Editing a minibinder against a bacterial CBS domain-containing protein

The target was a bacterial CBS domain-containing protein: MKQRVPVSQIMAKALIAVSTNKKLSEVNQLFIEYNIRHIPVVEAETVVGIVSSNDILKIGYGVSDLDKDALDAIYDAYKLTDVMTKNPIVVTDETSIKDVAEIFSKQQFHSLPVVNKDNELQGIVTTTDMINYLIAQY

The starting minibinder was: MRIFEDMTLEEVVERARRLAARVGVDAYPIVVIFDRDGDRSRYWVRVRTDDGRVYYIDFERERIYERER

Structure prediction before any mutation:
């Protein structure tokens, strides 16, 4: 008999999200200041995307030596919604850790938004959270 | 690490947890949503209960408000 542990038990207790109207330079600042790698993107509370620090790094490639104001101006020429991964794979509060692990094992991404039945953001779960759960079983 | 008004994320979580406790709410997870109001940057602090109710936290007034449906 297998025990179903819901992802809500292991997901982050706090997270940062951004609305679609944030400037890309402001999102980059959040990645830097808080040393995070993925940020869910919402309209009101509904998940519409996810953006990674790597998505922004790609835009700054070859021009990252510019001063901050110039670099921010380049970033802000892009819409957040054009940079983010749209309509990401999501899971719910009740999705088992096993099912989350299966998604990660078959996909190349490292984080999943956790949503309710109305697609409203609840949290985020990462491959690191999965590893930390595994460690805690010993 | 600093997020709001010189608070770290850990400090935001702890303060939000204390305010939620005033109304008998165990508030996890805590979501900080950054958006813009015209040219102004702003943020919300949102908490959810296990039964799906949503509250917003107003740190300035030290209050927590249930979301209207």

All structures and outcomes described here were computed predictions, and none was checked by experiment.

1. The edit p.Phe34Pro fell in the binder's first strand, where Phe34 rested against target Ile16, Lys22 and Leu30 and made backbone hydrogen bonds to Ala17 and Ser19. Relative to the starting design, it gave a far poorer predicted binder. No reliable bound structure emerged. Proline lacks both an aromatic ring and a backbone NH, so it probably disrupted packing and strand pairing together.

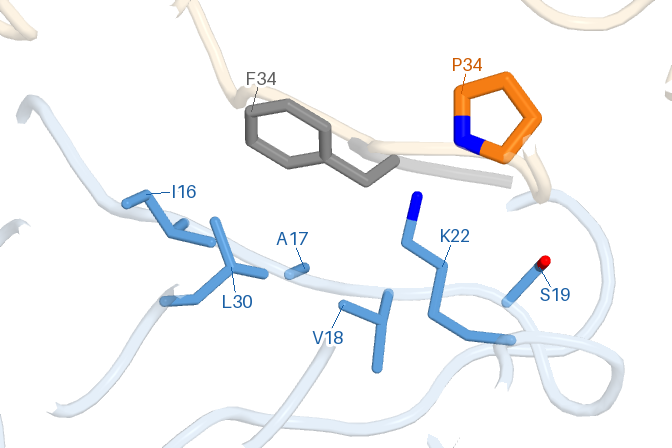
The p.Phe34Pro edit, with the old side chain in gray, the new one in orange and target residues, including Ile16, Ala17, Ser19, Lys22 and Leu30, in blue. Throughout, dashed lines are the polar contacts of just the one model drawn; a bond that most other predictions lack is treated as absent in the text.

2. In the binder's second strand, p.Arg48Glu reversed the charge of a residue that touched and hydrogen-bonded to target Gln122. This variant was modelled as an improved binder and became the best design so far. Glu48 stayed against Gln122 and added a hydrogen bond to target Asn116, while binder Ile30 gained contact with target Ala14, and binder Val31 with Leu121 and Gln122. Reaching Asn116 and fitting more closely may have outweighed repulsion from nearby target Glu120.

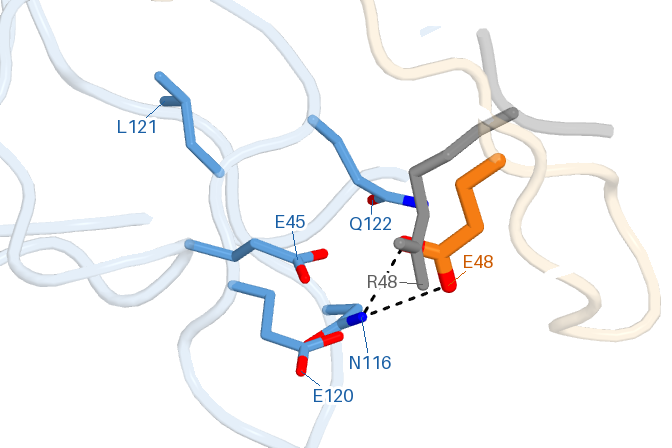
The p.Arg48Glu edit with target Asn116, Glu120, Leu121 and Gln122.

3. This variant combined p.Phe34Leu with p.Arg46Leu. Binder Phe34 lay against target Ile16, Lys22 and Leu30, while second-strand Arg46 formed salt bridges with target Glu45 and Glu120 and a hydrogen bond to the Leu121 backbone. With both leucines installed, the binder was predicted to be far inferior. It could not be placed with confidence. Losing the ring, the positive charge or both could have been responsible.

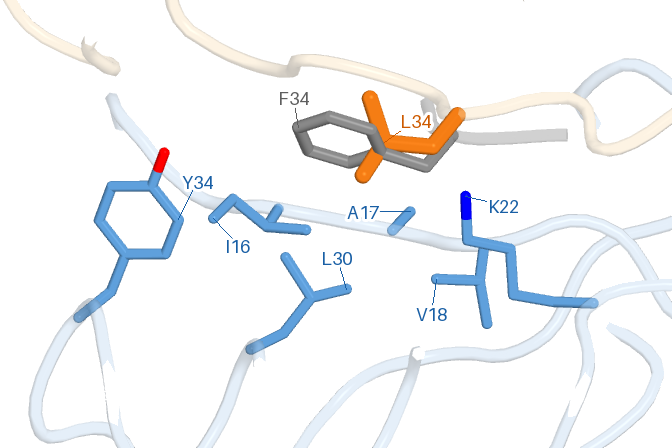
The p.Phe34Leu edit with target Ile16, Lys22, Leu30 and Tyr34.

4. The edit p.Tyr28Lys replaced a first-strand tyrosine that leaned on target Lys13. Relative to the best design so far, it left predicted binding about the same and was not kept. Lys28 formed a salt bridge with target Asp93, and binder Arg17 gained a hydrogen bond to the Lys13 backbone. The new polar contacts apparently made up for the lost ring packing.

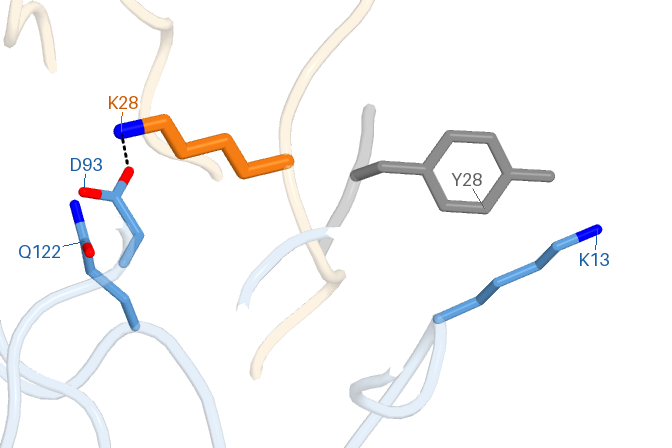
The p.Tyr28Lys edit with target Lys13, Asp93 and Gln122.

5. The binder's third strand received p.Val54Ile and p.Tyr56Phe. Val54 only grazed target Glu45, whereas Tyr56 lay against it and donated a hydrogen bond. The variant behaved as a compromised binder in the prediction. Phe56 still touched Glu45 but had no hydroxyl to bond with it, and Ile54 remained at the fringe. The missing hydrogen bond was the likelier cause, although the edits were not tested separately.

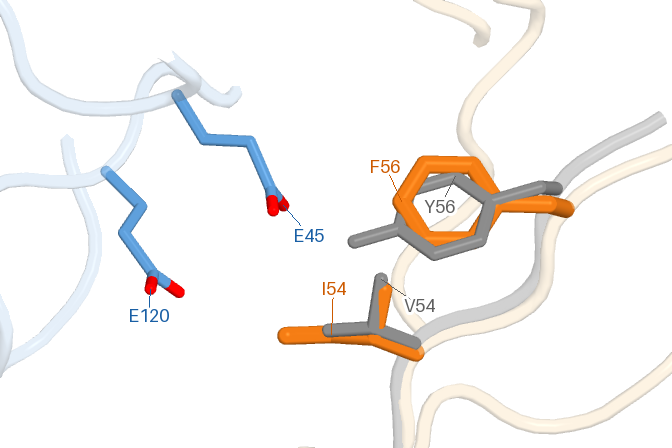
The p.Tyr56Phe and p.Val54Ile edits with target Glu45 and Glu120.

6. Next came p.Phe34Tyr and p.Arg36Gln, both in the first strand. Phe34 contacted target Ile16, Lys22 and Leu30, while Arg36 ran along target Asn21, Lys22 and Lys23 and formed a salt bridge with Glu26. With these edits installed, the binder was expected to be roughly equivalent, and neither was kept. Tyr34 preserved the ring's packing and the backbone bonds. Gln36 lost the salt bridge but hydrogen-bonded to Lys22 and the Lys23 backbone, and binder Asp39 paired with Lys23. These gains, with less repulsion from the lysines, plausibly offset the loss.

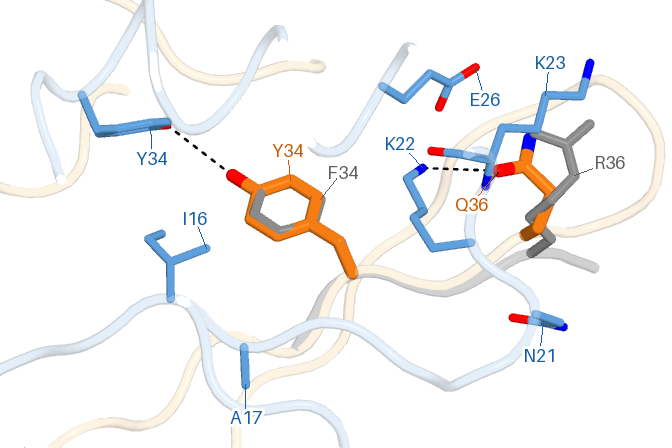
The p.Phe34Tyr and p.Arg36Gln edits with target Ile16, Asn21, Lys22, Lys23 and Glu26.

7. The edits p.Pro29Arg and p.Asp35Leu sat toward opposite ends of the first strand. Pro29 nestled against target Met11 and Lys13, and Asp35 skimmed target Ser19, Asn21 and Lys22. Relative to the best design so far, the pair made a poorer predicted binder. Arg29 formed a salt bridge with target Asp93 and a hydrogen bond to Gln122, and the Leu35 backbone bonded to Lys22. However, binder Val31 lost target Leu121 and Gln122, and binder Arg36 no longer lay against Asn21. The new bonds may have come at the expense of neighbouring packing.

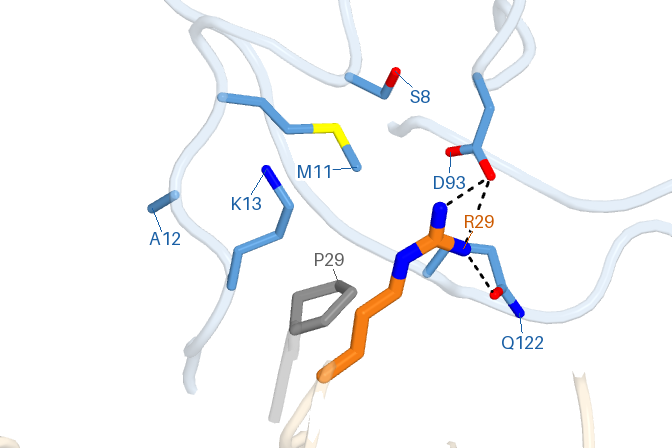
The p.Pro29Arg edit with target Met11, Lys13, Asp93 and Gln122.

8. The single edit p.Phe34Asn put a small polar side chain in place of the ring that met target Ile16, Lys22 and Leu30. The variant was modelled as a severely compromised binder. Asn34 kept the backbone bonds to target Ala17 and Ser19 and hydrogen-bonded to Lys22, but no longer reached Ile16 or Leu30. Because strand pairing survived, this suggested that the position also needed a large hydrophobic surface.

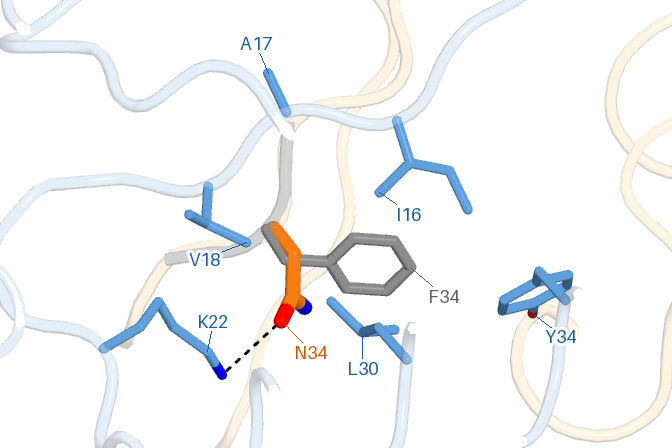
The p.Phe34Asn edit with target Ile16, Ala17, Lys22 and Leu30.

9. This variant paired p.Leu9Ala with p.Arg67Glu. Leu9, in the binder's second helix, touched target Ala14, and the loop residue Arg67 formed salt bridges with target Glu45 and Glu120. With both edits in place, the binder was predicted to be far inferior. No dependable binding arrangement was found. A glutamate facing those acidic residues was probably repelled, though trimming Leu9 could also have cost packing.

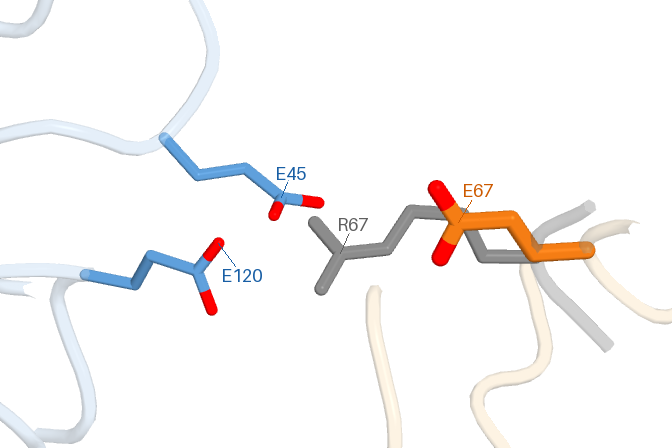
The p.Arg67Glu edit with target Glu45 and Glu120.

10. The first strand took p.Ile30Leu and p.Arg36Ile. Ile30 made backbone bonds to target Lys13 and Leu15 and touched Ala14, while Arg36 engaged target Asn21, Lys22, Lys23 and Glu26. Compared with the best design so far, the edits made predicted binding far poorer. Leu30 kept its backbone bonds but lost Ala14, and Ile36 made no lasting contact. Packing also lapsed between binder Pro29 and target Met11, and between binder Glu48 and target Gln122. The strand seemed to loosen at both ends, with neither edit's share isolated.

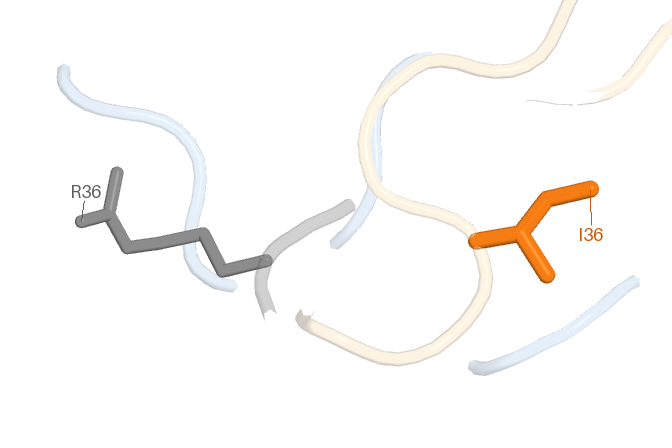
The p.Arg36Ile edit, with the old binder overlaid on the new pose and no target residue near enough to draw.

11. The edits p.Met1Leu and p.Thr8Ser changed loop residues near the binder's amino terminus. Met1 brushed target Glu33, and Thr8 had no consistent partner on the target. The variant behaved as an improved binder in the prediction, and both edits were carried forward. Leu1 settled against Glu33, while Ser8 still made no steady contact. The firmer packing may have helped, but so small a change did not fully explain the gain.

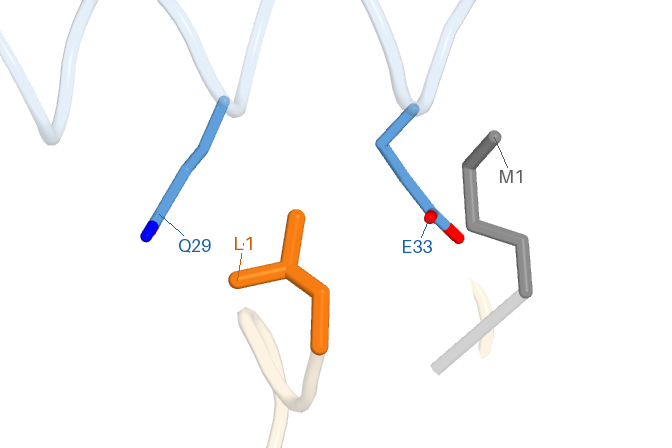
The p.Met1Leu edit with target Gln29 and Glu33, the old binder overlaid on the new pose.

12. Here p.Ile30Leu came with p.Glu48Ser. Binder Ile30 paired with the target strand and touched Ala14, while Glu48 hydrogen-bonded to target Asn116 and lay against Gln122. With these edits installed, the binder was expected to be inferior. Leu30 kept its predecessor's contacts, but Ser48 lost Asn116 and scarcely reached Gln122. Binder Leu9, Val13 and Val31 also lost packing on target Ile16, Ala14 and Leu121, respectively. Serine was probably too short, although Leu30 may have contributed.

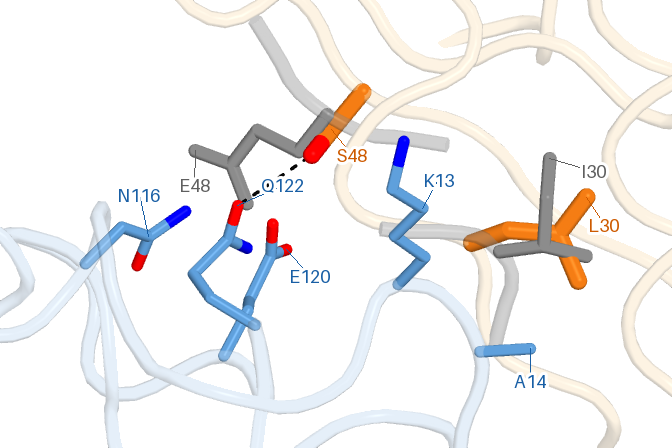
The p.Ile30Leu and p.Glu48Ser edits with target Lys13, Ala14, Asn116 and Gln122.

13. On its own, p.Arg46Ser replaced the arginine that bridged target Glu45 and Glu120 and bonded to the Leu121 backbone. Relative to the best design so far, it produced a far poorer predicted binder. The binder's position on the target became uncertain. Short, neutral serine could hardly span the glutamates, which pointed to a need for a long, positively charged side chain here.

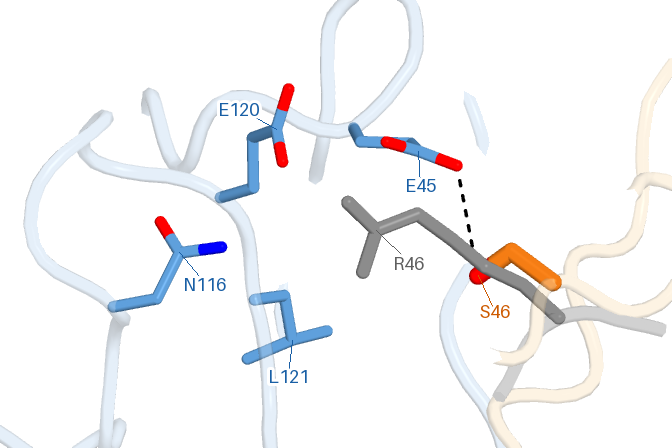
The p.Arg46Ser edit with target Glu45, Glu120 and Leu121.

14. This variant joined p.Val31Ser to p.Arg67Lys. First-strand Val31 sat against target Leu15 and Leu121, and Arg67 paired with target Glu45 and Glu120. It was modelled as a severely compromised binder. Lys67 preserved the salt bridges, whereas Ser31 kept Leu15 but lost Leu121. Placing a hydroxyl among leucines looked like the larger cost, though a penalty from the lysine could not be excluded.

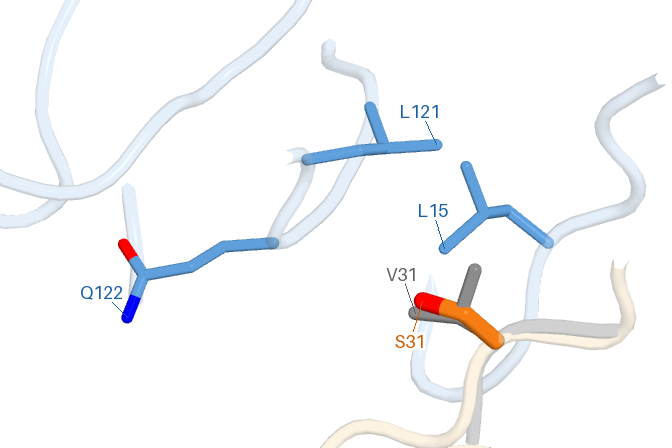
The p.Val31Ser edit with target Leu15, Leu121 and Gln122.

15. The edits p.Arg46Gly and p.Tyr56Thr both changed partners of target Glu45. Arg46 formed salt bridges with it and with target Glu120, and Tyr56 hydrogen-bonded to it. With both installed, the binder was predicted to be far inferior. It had no well-defined placement on the target. Losing Arg46 was probably sufficient, given variant 13, and flexible glycine and the shorter threonine may have added to the damage.

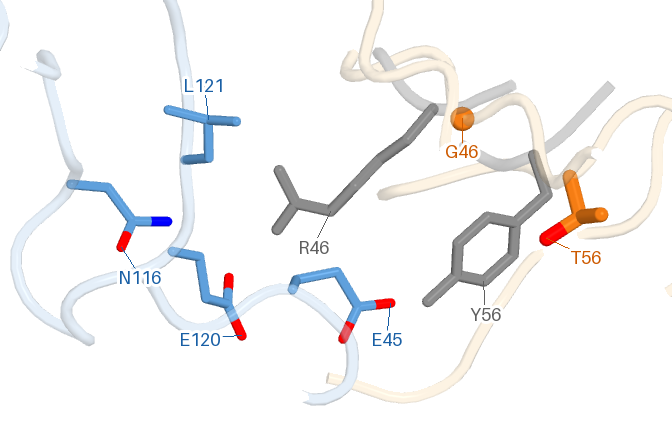
The p.Arg46Gly and p.Tyr56Thr edits with target Glu45, Glu120 and Leu121.

16. Next, p.Ile30Met was combined with p.Glu48Asp. Binder Ile30 paired with target Lys13 and Leu15 and touched Ala14, while Glu48 reached target Asn116 and Gln122. Against the best design so far, the pair made computed binding far poorer. Met30 retained the old contacts. Asp48 bonded to Gln122 and stayed near the like charge of target Glu120 but lost Asn116, and binder Arg46 lost its bond to the target Leu121 backbone. The shorter acid may have kept glutamate's repulsion without its reach, though methionine's part remained unknown.

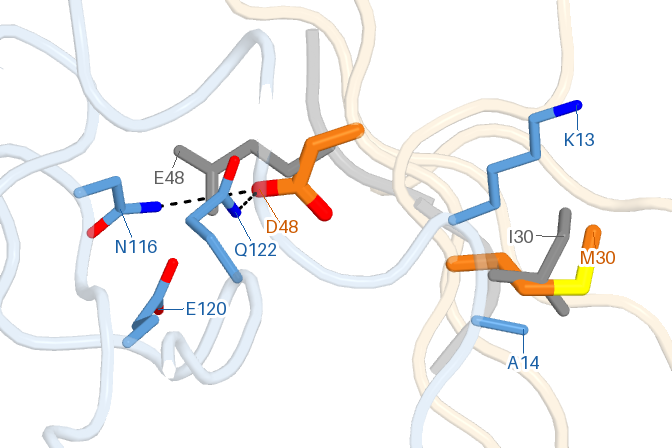
The p.Ile30Met and p.Glu48Asp edits with target Ala14, Asn116, Glu120 and Gln122.

17. The first strand received p.Pro29Ser and p.Ile33Val. Pro29 rested on target Met11 and Lys13, and Ile33 lightly touched target Ala17, Ser19, Val42 and Ala44. The variant was modelled as an improved binder and became the best design so far. Ser29 hydrogen-bonded to the backbone of target Gln122, while Val33 remained only loosely in contact. Binder Tyr28 gained packing on target Met11 and Asp93 and a hydrogen bond to Asp93, although binder Ile30 lost target Ala14. The gains clustered around Ser29, suggesting it was responsible, but neither edit was tried alone.

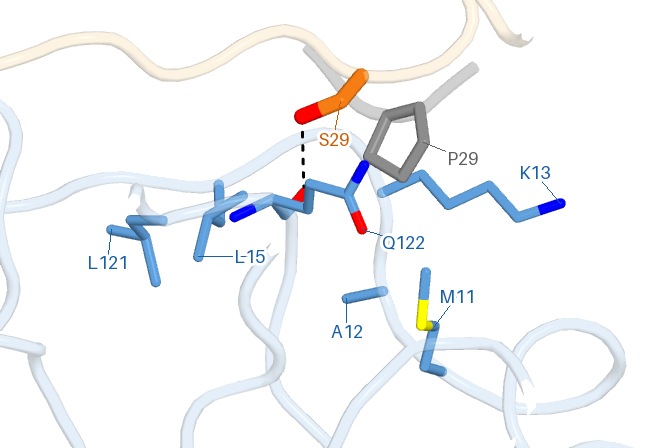
The p.Pro29Ser edit with target Met11, Lys13 and Gln122.

18. The edit p.Glu48Arg restored the starting residue where the binder's glutamate now hydrogen-bonded to target Asn116 and Gln122. With arginine installed, the binder was expected to be inferior. Arg48 bonded to Gln122 and formed a salt bridge with target Glu120, but lost Asn116, and binder Arg46 lost its own bridge to Glu120. Binder Trp44 and Tyr56 also lost packing on target Ala44 and Glu45, respectively. The arginines appeared to compete for one partner, so an attractive charge pair brought no net benefit.

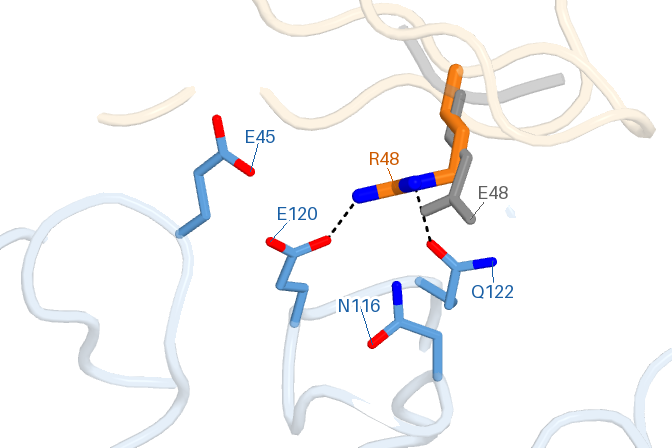
The p.Glu48Arg edit with target Glu45, Asn116, Glu120 and Gln122.

19. This variant combined p.Val33Ala with p.Arg46Lys. Val33 grazed target Ala17, Val18, Ser19 and Val42, while Arg46 held target Glu45, Glu120 and the Leu121 backbone. Relative to the best design so far, the edits gave a roughly equivalent predicted binder and were not kept. Ala33 settled onto Ala17, and Lys46 kept the salt bridges without the bond to Leu121. Charge and reach seemed to matter most at position 46, although Ala33 could have masked a small cost.

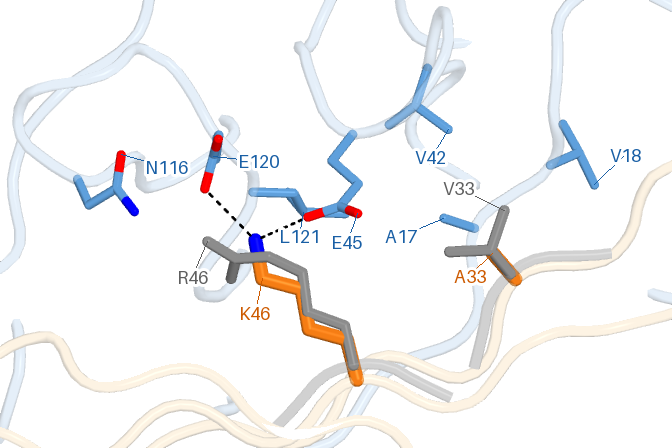
The p.Arg46Lys and p.Val33Ala edits with target Ala17, Val42, Glu45, Glu120 and Leu121.

The best design overall was variant 17, which carried p.Met1Leu, p.Thr8Ser, p.Pro29Ser, p.Ile33Val and p.Arg48Glu. It was predicted to be a far better binder than the starting design, with a confidently modelled interface.

Its sequence was: LRIFEDMSLEEVVERARRLAARVGVDAYSIVVVFDRDGDRSRYWVRVETDDGRVYYIDFERERIYERER

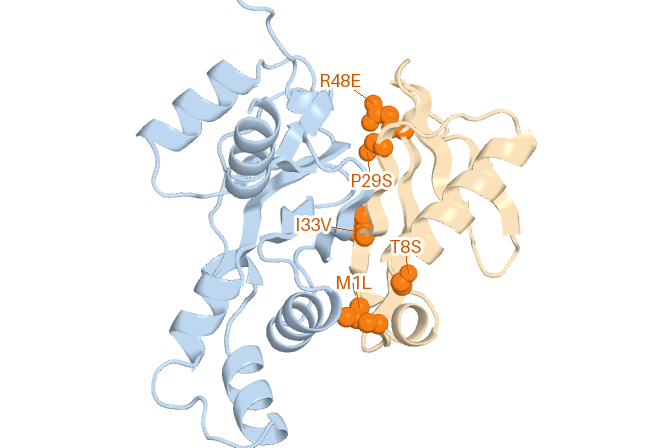
The final complex, with the target in pale blue, the binder in pale orange and the side chains that differ from the start as orange spheres.

The predictions favored a binder whose first strand paired, through the backbone of positions 30, 32 and 34, with target Lys13, Leu15, Ala17 and Ser19. Along that strand they favored an aromatic ring at position 34 to cover target Ile16 and Leu30. Paired edits also suggested a hydrophobic residue at 31 against target Leu15 and Leu121, a small hydrogen-bonding residue at 29, and a long polar one at 36. Position 28 accepted either tyrosine or lysine.

Around target Glu45 and Glu120, the predictions favored a long positive side chain at binder position 46, probably supported by another at 67 and a tyrosine hydroxyl at 56. Position 48 did best with glutamate, the only residue tried there that bonded to target Asn116. The changes they most clearly disfavored were proline or a small polar residue at 34, loss of the charge at 46, and an extra arginine at 48. Paired edits also argued against a shortened side chain at 48, a polar one at 31, an acid at 67 and replacing the binder's Ile30.